Student: The target is a polymerase nucleotidyl transferase domain-containing protein from unclassified Elusimicrobiota, possibly just one domain of it. Its site spans a helix, neighboring strands and acidic loops.

Target sequence: MSKKINRKIKQYLKEINSLLPIKYAYVFGSYMNKHYDPLASDIDIAIFSNTINIKNRHDYTKMCIKSIFKYHLDIQPLLFNTRDLVATGNTFIEQEIKTRGHKIWG

Starting nanobody, numbered sequentially like the target: EVQLVESGGGLVQAGGSLRLFCAASGFPVSSYIMAWLRQAPGKRREWVALIARDGISVYADSVKDRFTISRDNAKNTVSLQMNSLKPEDTAIYFCARGISEDRALWGQGTQVTVSS

The predicted pose of the binder on its target:
């Protein structure tokens, strides 16, 4: 992962954390594979927070998306409650995020 | 070949409405962050609206509640409905795949002119 892109992602997460407490965050998806094309691929970031629930996820997701403009990165945030990280039976989180992803916060 | 072509611009009186269209070819609009930007004479290009892959849309404060971005996956287009237009909205409007400065994919733009 590029040092410049990694620094920008951490700056973005620091801003988000001031508005939504982040327990953990992972970069995952096509950004992490050998066929990544920085000119065509979005950066998928999974954000885990104790604050997120089914009622507020939509509004916090809008906030996270609106904040990407100042960092000039195509970040697609996915928001989860922290308990989802340890829940059994979620193969997407286990495989795509925990196994294939890269923890960048927490 | 990936390409974006903007259309629908024109001259409109203040208070009027206009709908812009962005036809994409070579990729599905549903798989990317898509955005509208604008550039007024002598000013930097500024973002206007964005629709994320999950369909959530966000807007610059200056156009919030007046502009609506939408996506038509069957036609592979993105559109921008612009209502309550002001002379300050006069600009060349660009459709873009993503918001990265390094991205090469935006069109030549479509001119919107709002007369007082």
């Amino acid at each position: 992962m590029s040092k410049k892109i990694n620094r920008k992602i951490k700056q973005y997460l620091k801003e988000i954390n001031s508005l939504l407490p982040i327990k953990y965050a992972y970069v995952f998806g096509s950004y992490m594979n050998k066929h990544y094309d920085p000119l065509a691929s979005d950066i998928d970031i999974a954000i885990f927070s104790n604050t997120i629930n089914i009622k507020n996820r939509h509004d916090y997701t809008k906030m996270c998306i609106k904040s990407i403009f100042k960092y000039h990165l195509d970040i697609q945030p996915l928001l989860f409650n922290t308990r989802d990280l340890v829940a059994t039976g979620n193969t997407f989180i286990e495989q795509e995020i925990k196994t294939r992803g890269h923890k960048i916060w927490g | 070949e990936v390409q974006l072509v903007e259309s629908g611009g024109g001259l409109v009186q203040a208070g009027g409405s206009l709908r812009l269209f962005c036809a994409a070819s070579g990729f599905p609009v549903s798989s990317y962050i898509m955005a509208w930007l604008r550039q007024a004479p002598g000013k930097r290009r500024e973002w206007v609206a964005l629709i994320a892959r999950d369909g959530i849309s966000v807007y610059a404060d200056s156009v919030k509640d007046r502009f609506t971005i939408s996506r038509d996956n069957a036609k592979n287009t993105v559109s921008l409905q612009m209502n309550s237009l002001k002379p300050e909205d006069t600009a060349i409007y660009f459709c873009a795949r993503g918001i990265s400065e390094d991205r090469a994919l935006w069109g030549q733009g479509t001119q919107v002119t709002v007369s007082s």

Tutor: The nanobody's CDR2 loop and framework cover the helix around target Ile65 and Phe69, while CDR3 reaches target Asp74. All structures and binding outcomes here are computed, not measured.

Student: Binder Ser100 grazes target His72 and Asp74; binder Ala104 has no steady contact. Is predicted binding up, down or flat after S100R+A104R?

Tutor: Up, so this design becomes the parent, the baseline for further changes. Arg100 packs against target Leu73, while Arg104 stays free. Added positive charge may suit the acidic surroundings.

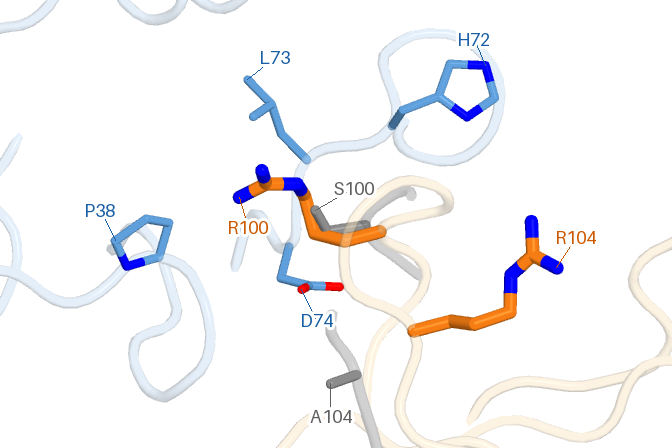
S100R+A104R near target Pro38, His72, Leu73 and Asp74, with old side chains gray, new ones orange and target residues blue. Only one of the repeated predictions is pictured each time, with dashes for its possible hydrogen bonds; the description keeps to bonds found in a majority of the models.

Student: Ile56 touches target His58, Thr61, Lys62 and Ile65; Ile99 touches target Ile68, Phe69, His72 and Leu73. Does I56L+I99F gain affinity?

Tutor: No, predicted affinity falls sharply. Leu56 loses target His58 and Ile65, and Phe99 loses target His72 and Leu73. Both remain hydrophobic, so shape probably matters.

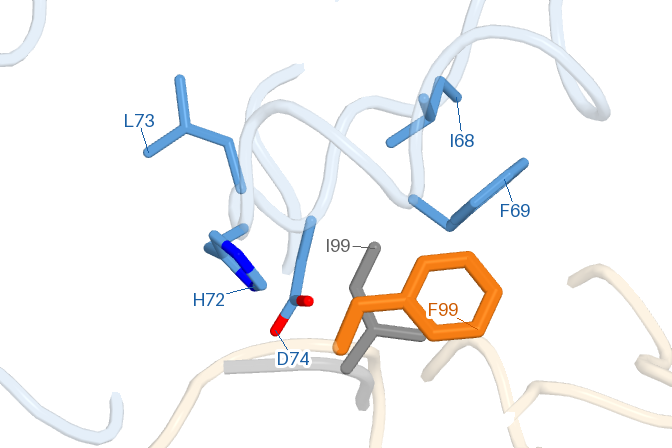
I99F beside target Ile68, Phe69, His72 and Leu73.

Student: Tyr32 rests on target Ala40, and Gly98 brushes target Asp74. Is Y32W+G98I likely to reinforce the interaction?

Tutor: No, it is likely much undermined, with no reliable binding arrangement. The added bulk may not fit.

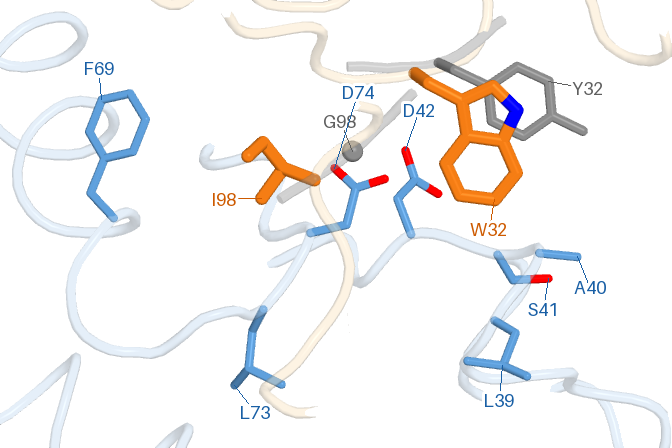
Y32W+G98I near target Ala40 and Asp74.

Student: Arg53 forms salt bridges with target Asp42 and Asp44; Glu101 touches target His72. Should R53Y+E101R enhance or reduce affinity?

Tutor: It is expected to reduce it greatly. The new contacts are uncertain, but tyrosine cannot replace those charge pairs.

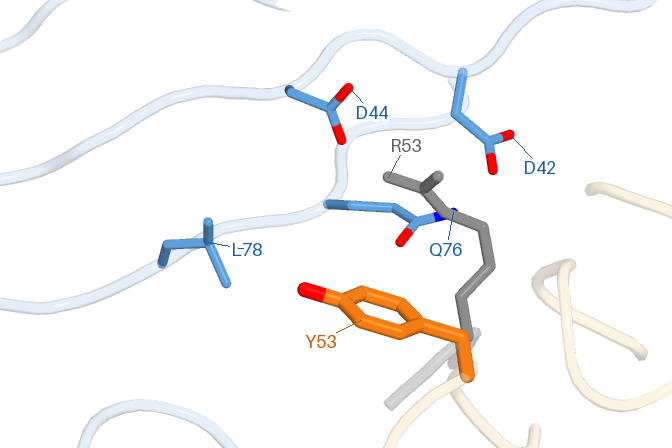
R53Y beside target Asp42, Asp44 and Gln76.

Student: L50Y+R53K+R97Y+E101V changes those two positions, the contact-free Arg97, and Leu50, which meets target Ile68 and Phe69. Up, down or flat?

Tutor: Far down in the prediction, without a dependable placement. Keeping a positive charge at binder position 53 is insufficient here, but four changes obscure the cause.

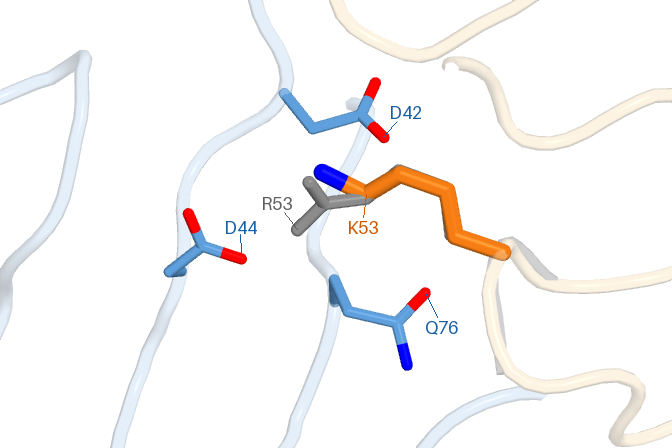
R53K laid onto the parent's pose, near target Asp42, Asp44 and Gln76.

Student: Ser57 skims target Lys62, and Glu101 lies against target His72. Does S57Y+E101Y improve affinity?

Tutor: No, predicted affinity drops. Tyr57 adds no packing and Tyr101 only grazes the histidine, so that looser contact may contribute.

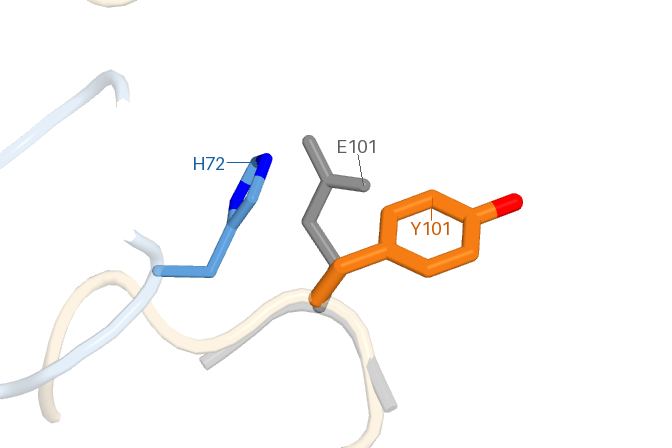
E101Y beside target His72.

Student: Ile33 packs against target Asp42 and Asp74; Tyr59 brushes target Lys66. Would I33V+Y59L strengthen the interaction?

Tutor: No, it is predicted to be far weaker, with no trustworthy pose. Trimming Ile33 could remove useful packing, though Tyr59 might also support the binder's fold.

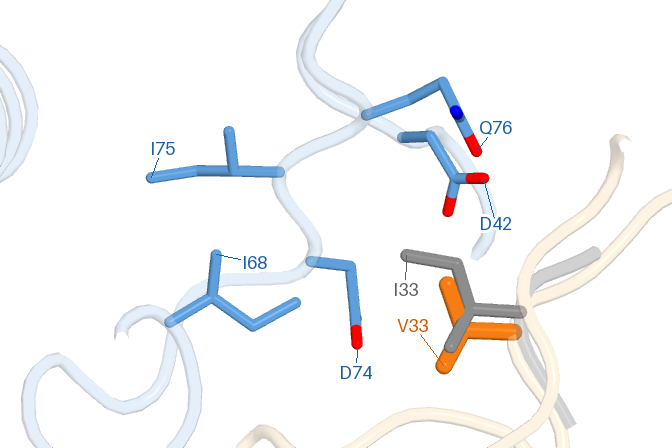
I33V near target Asp42, Asp74 and Gln76.

Student: Leu50 covers target Ile68 and Phe69, while Gly98 borders target Asp74. Is L50E+G98L enhancing or reducing?

Tutor: Expected to be strongly reducing, and the complex is unresolved. Burying a charge against hydrophobic residues, or crowding the glycine's space, could explain it.

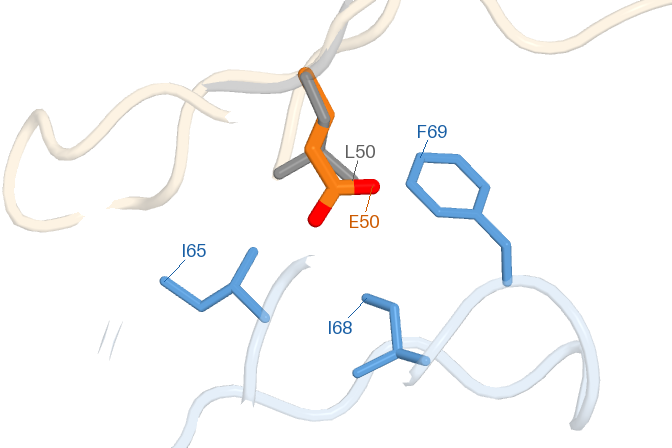
L50E laid onto the parent's pose, near target Ile65, Ile68 and Phe69.

Student: L50P+R97S replaces that same leucine and the unengaged Arg97. Which way does binding go?

Tutor: Steeply down, by prediction, with no convincing placement. Proline lacks a backbone NH and may distort the strand presenting that hydrophobic contact.

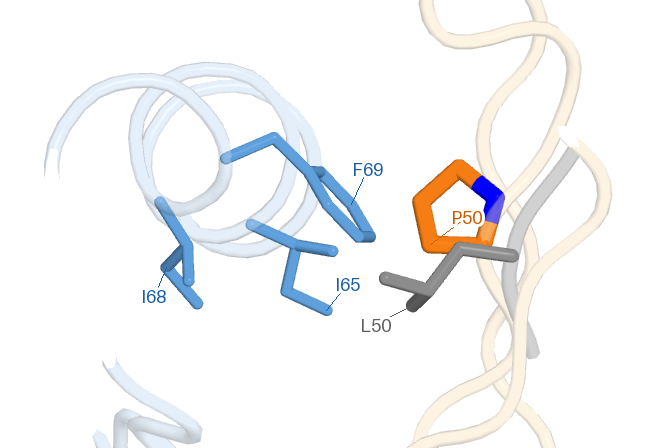
L50P near target Ile65, Ile68 and Phe69.

Student: Arg97 has no steady partner, but Arg100 touches target Leu73. Is R97A+R100E a gain in affinity?

Tutor: No, a large predicted loss, with uncertain contacts. Removing two positive charges and adding a negative one probably suits this acidic region poorly.

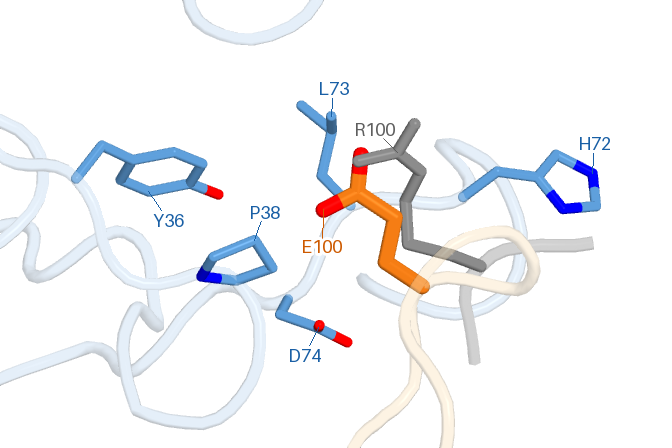
R100E near target Pro38, Leu73 and Asp74.

Student: Arg53 pairs with target Asp42 and Asp44, and Asp54 hydrogen-bonds to target Gln76. Is R53H+D54L likely to reinforce binding?

Tutor: No, it likely undermines it. His53 bonds to target Gln76 and Leu54 meets target Leu78, but these apparently cannot offset the missing salt bridges.

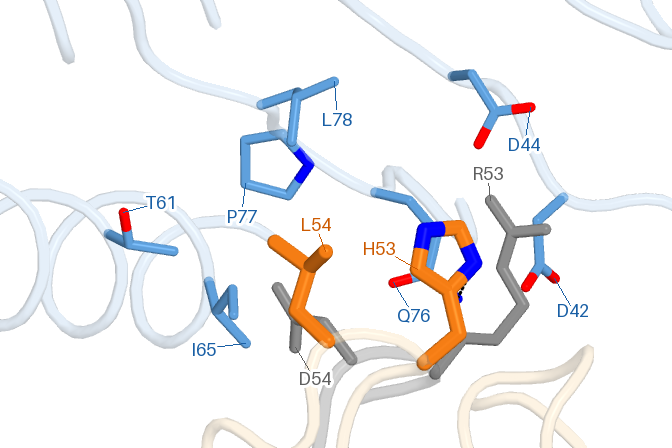
R53H+D54L near target Asp42, Asp44, Gln76 and Leu78.

Student: Asp54 bonds to target Gln76, while binder Ile56, Val58 and Ile99 line the helix. Should D54Y+I56Q+V58G+I99T raise or lower affinity?

Tutor: Expect much lower affinity. Tyr54 reaches target Leu78 and Thr99 adds hydrogen bonds, but binder positions 56, 58 and 99 all lose packing. The lost hydrophobic coverage plausibly outweighs the gains.

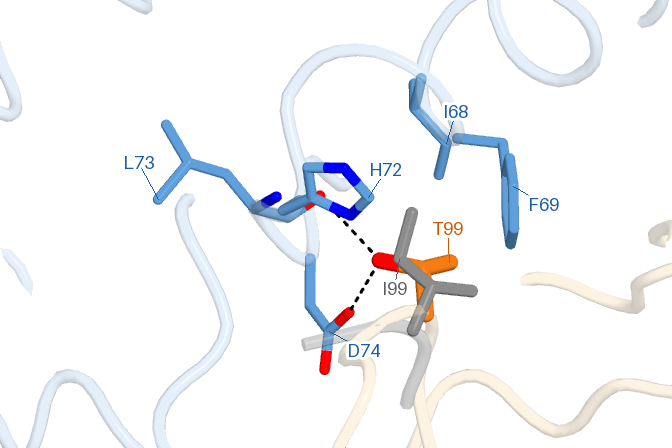
I99T beside target Ile68, Phe69, Leu73 and Asp74.

Student: Ser31 grazes target Asp42, and Arg97 holds nothing steadily. Up, down or flat after S31G+R97Q?

Tutor: Predicted binding is about flat, so the parent stays. Gly31 still grazes that aspartate, and Gln97 brushes target Leu39 and Ala40. Neither original side chain seems essential.

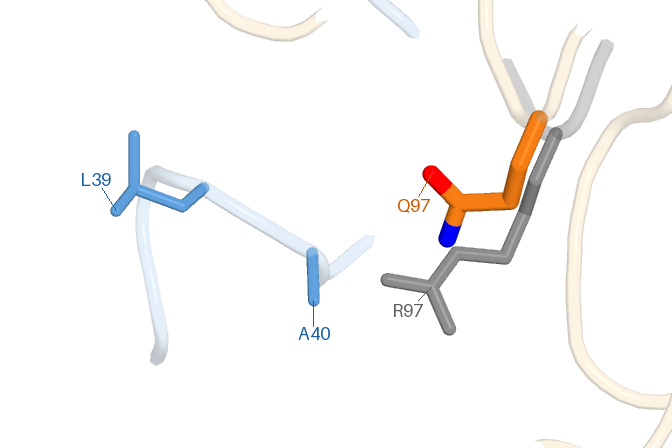
R97Q near target Leu39 and Ala40.

Student: Ala52 skims target Ile65 and Gln76, Arg100 touches target Leu73, and binder Arg103 and Arg104 lack steady partners. Does A52Q+R100D+R103Y+R104A gain affinity?

Tutor: No, computed affinity falls heavily, without a reliable pose. Losing three arginines while adding an acid could be costly, as could crowding at binder position 52.

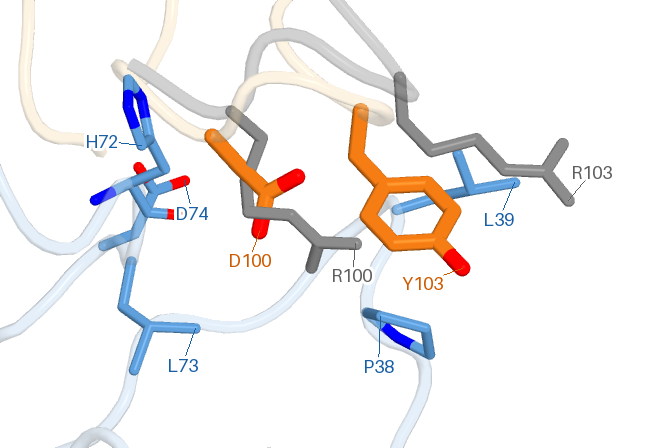
R100D+R103Y near target Leu39, Leu73 and Asp74.

Student: Ser31 borders target Asp42, and Asp54 bonds to target Gln76. Would S31T+D54F reinforce the interaction?

Tutor: No, it is likely left about as is, and the parent stays. Thr31 makes a backbone hydrogen bond with target Gln76, and Phe54 meets target Leu78. Binder Arg53 loses its bridge to target Asp42, perhaps cancelling those gains.

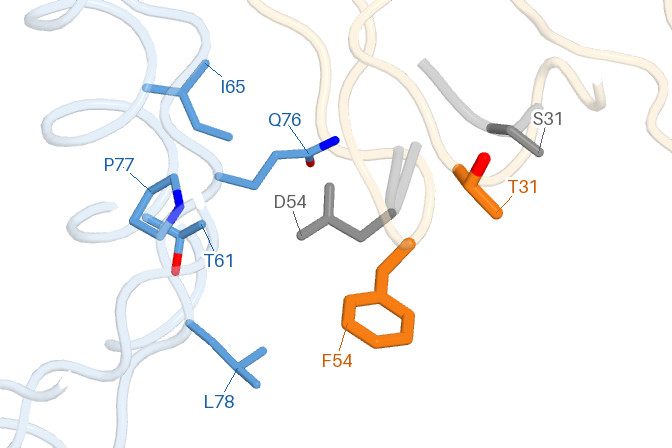
S31T+D54F near target Gln76, Pro77 and Leu78.

Student: Tyr32 touches target Ala40, and Glu101 touches target His72. Is Y32E+E101Y enhancing or reducing?

Tutor: Expected to be greatly reducing. Glu32 sits near the like-charged target Asp42, and Tyr101 again only grazes the histidine. Repulsion may explain why this fares worse than S57Y+E101Y.

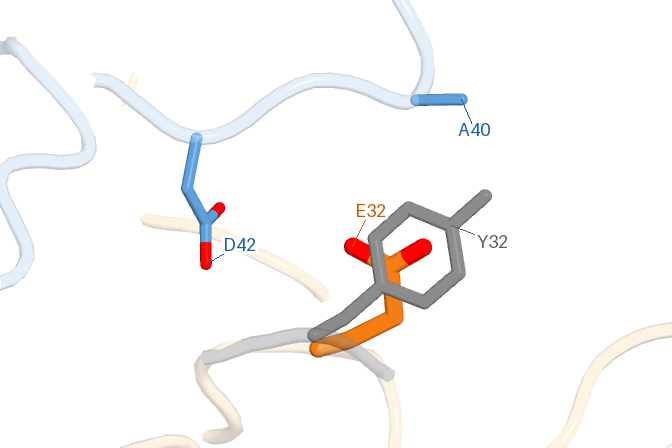
Y32E beside target Ala40 and Asp42.

Student: Leu50 contacts target Ile68 and Phe69; Arg100 contacts target Leu73. Where does binding go after L50F+R100S?

Tutor: Far down in the prediction, with no settled arrangement. The starting design accommodates Ser100, so phenylalanine's bulk is suspect, though its effect is not isolated.

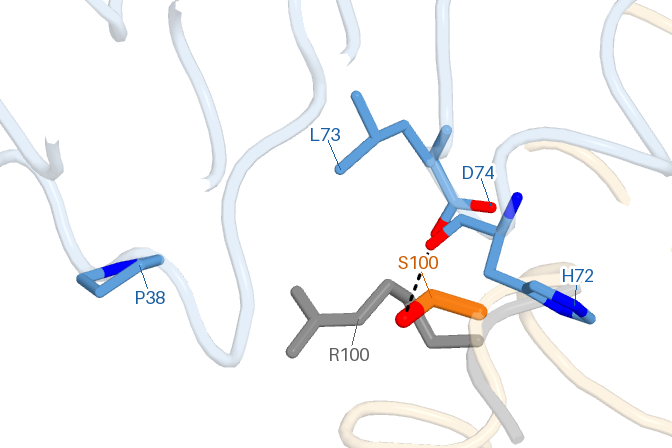
R100S near target His72, Leu73 and Asp74.

Student: Asp54 bonds to target Gln76, while Arg103 has no lasting contact in the parent. Does D54Q+R103K improve affinity?

Tutor: Yes, predicted affinity improves, making this the parent. Gln54 hydrogen-bonds to the backbone of target Pro77, and Lys103 stays unengaged. Glutamine's longer reach and donor group may help, though the changes come together.

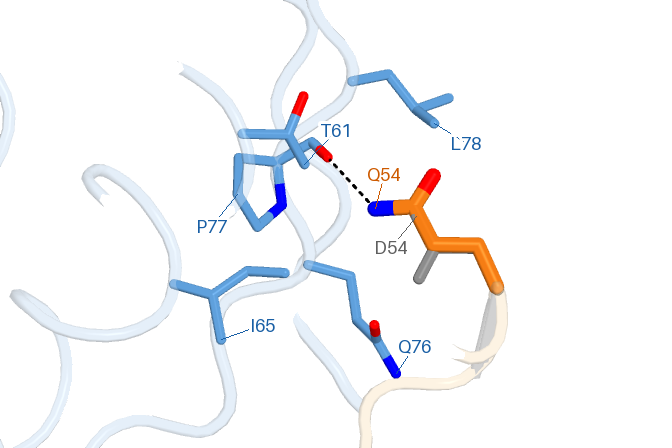
D54Q beside target Gln76, Pro77 and Leu78.

Student: Pro28 is unengaged, Tyr32 now bonds to target Ala40's backbone, Ala52 skims target Ile65 and Gln76, and Ile99 nestles by target Phe69. Is P28T+Y32N+A52D+I99V likely to reinforce binding?

Tutor: Yes, it is likely reinforced, and all four changes are kept. Asp52 packs against target Ile65 and Gln76, hydrogen-bonding to the latter, while Val99 retains isoleucine's contacts. Thr28 stays free, and Asn32 only brushes target Ala40 and Asp42. The new bond may help, but no single change can take the credit.

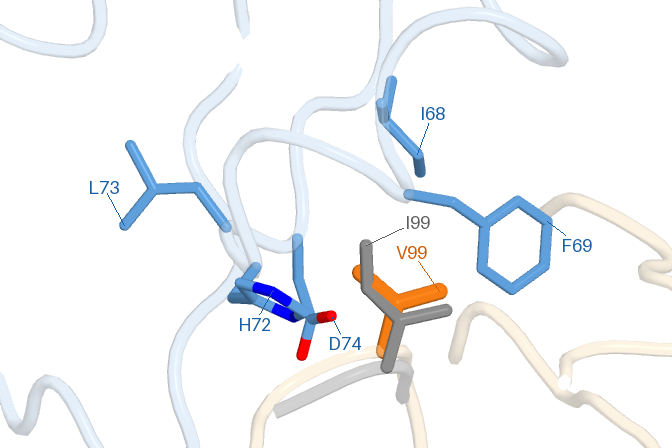
I99V beside target Ile68, Phe69, His72, Leu73 and Asp74.

Student: Which design is best overall?

Tutor: This one, combining S100R+A104R, D54Q+R103K and P28T+Y32N+A52D+I99V. It is predicted to bind far better than the start, with a confidently modelled interface.

Its sequence: EVQLVESGGGLVQAGGSLRLFCAASGFTVSSNIMAWLRQAPGKRREWVALIDRQGISVYADSVKDRFTISRDNAKNTVSLQMNSLKPEDTAIYFCARGVREDKRLWGQGTQVTVSS

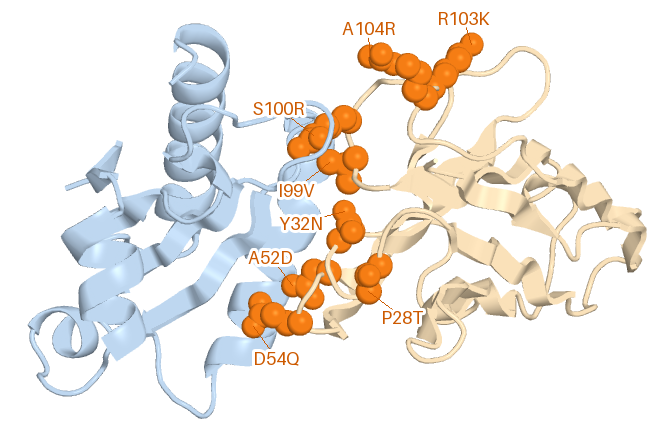
The final complex, with the target pale blue, the binder pale orange and side chains that differ from the start as orange spheres.

Student: What does this target want from a binder?

Tutor: The predictions favor compact aliphatic side chains at binder positions 50, 56, 58 and 99, covering the helix alongside framework Trp47. Polar contacts surround them: Arg53 pairs with target Asp42 and Asp44, Arg100 with target Asp74, and Asp61 with target Lys66. Hydrogen bonds link Asp52 to target Gln76, Gln54 to target Pro77, and Val99's backbone to target Asp74.

They disfavor designs that put acids at binder positions 32, 50 or 100, enlarge Gly98, replace Leu50 or Arg53, or thin the helix packing. Every design combines changes, so these preferences for individual positions remain inferences.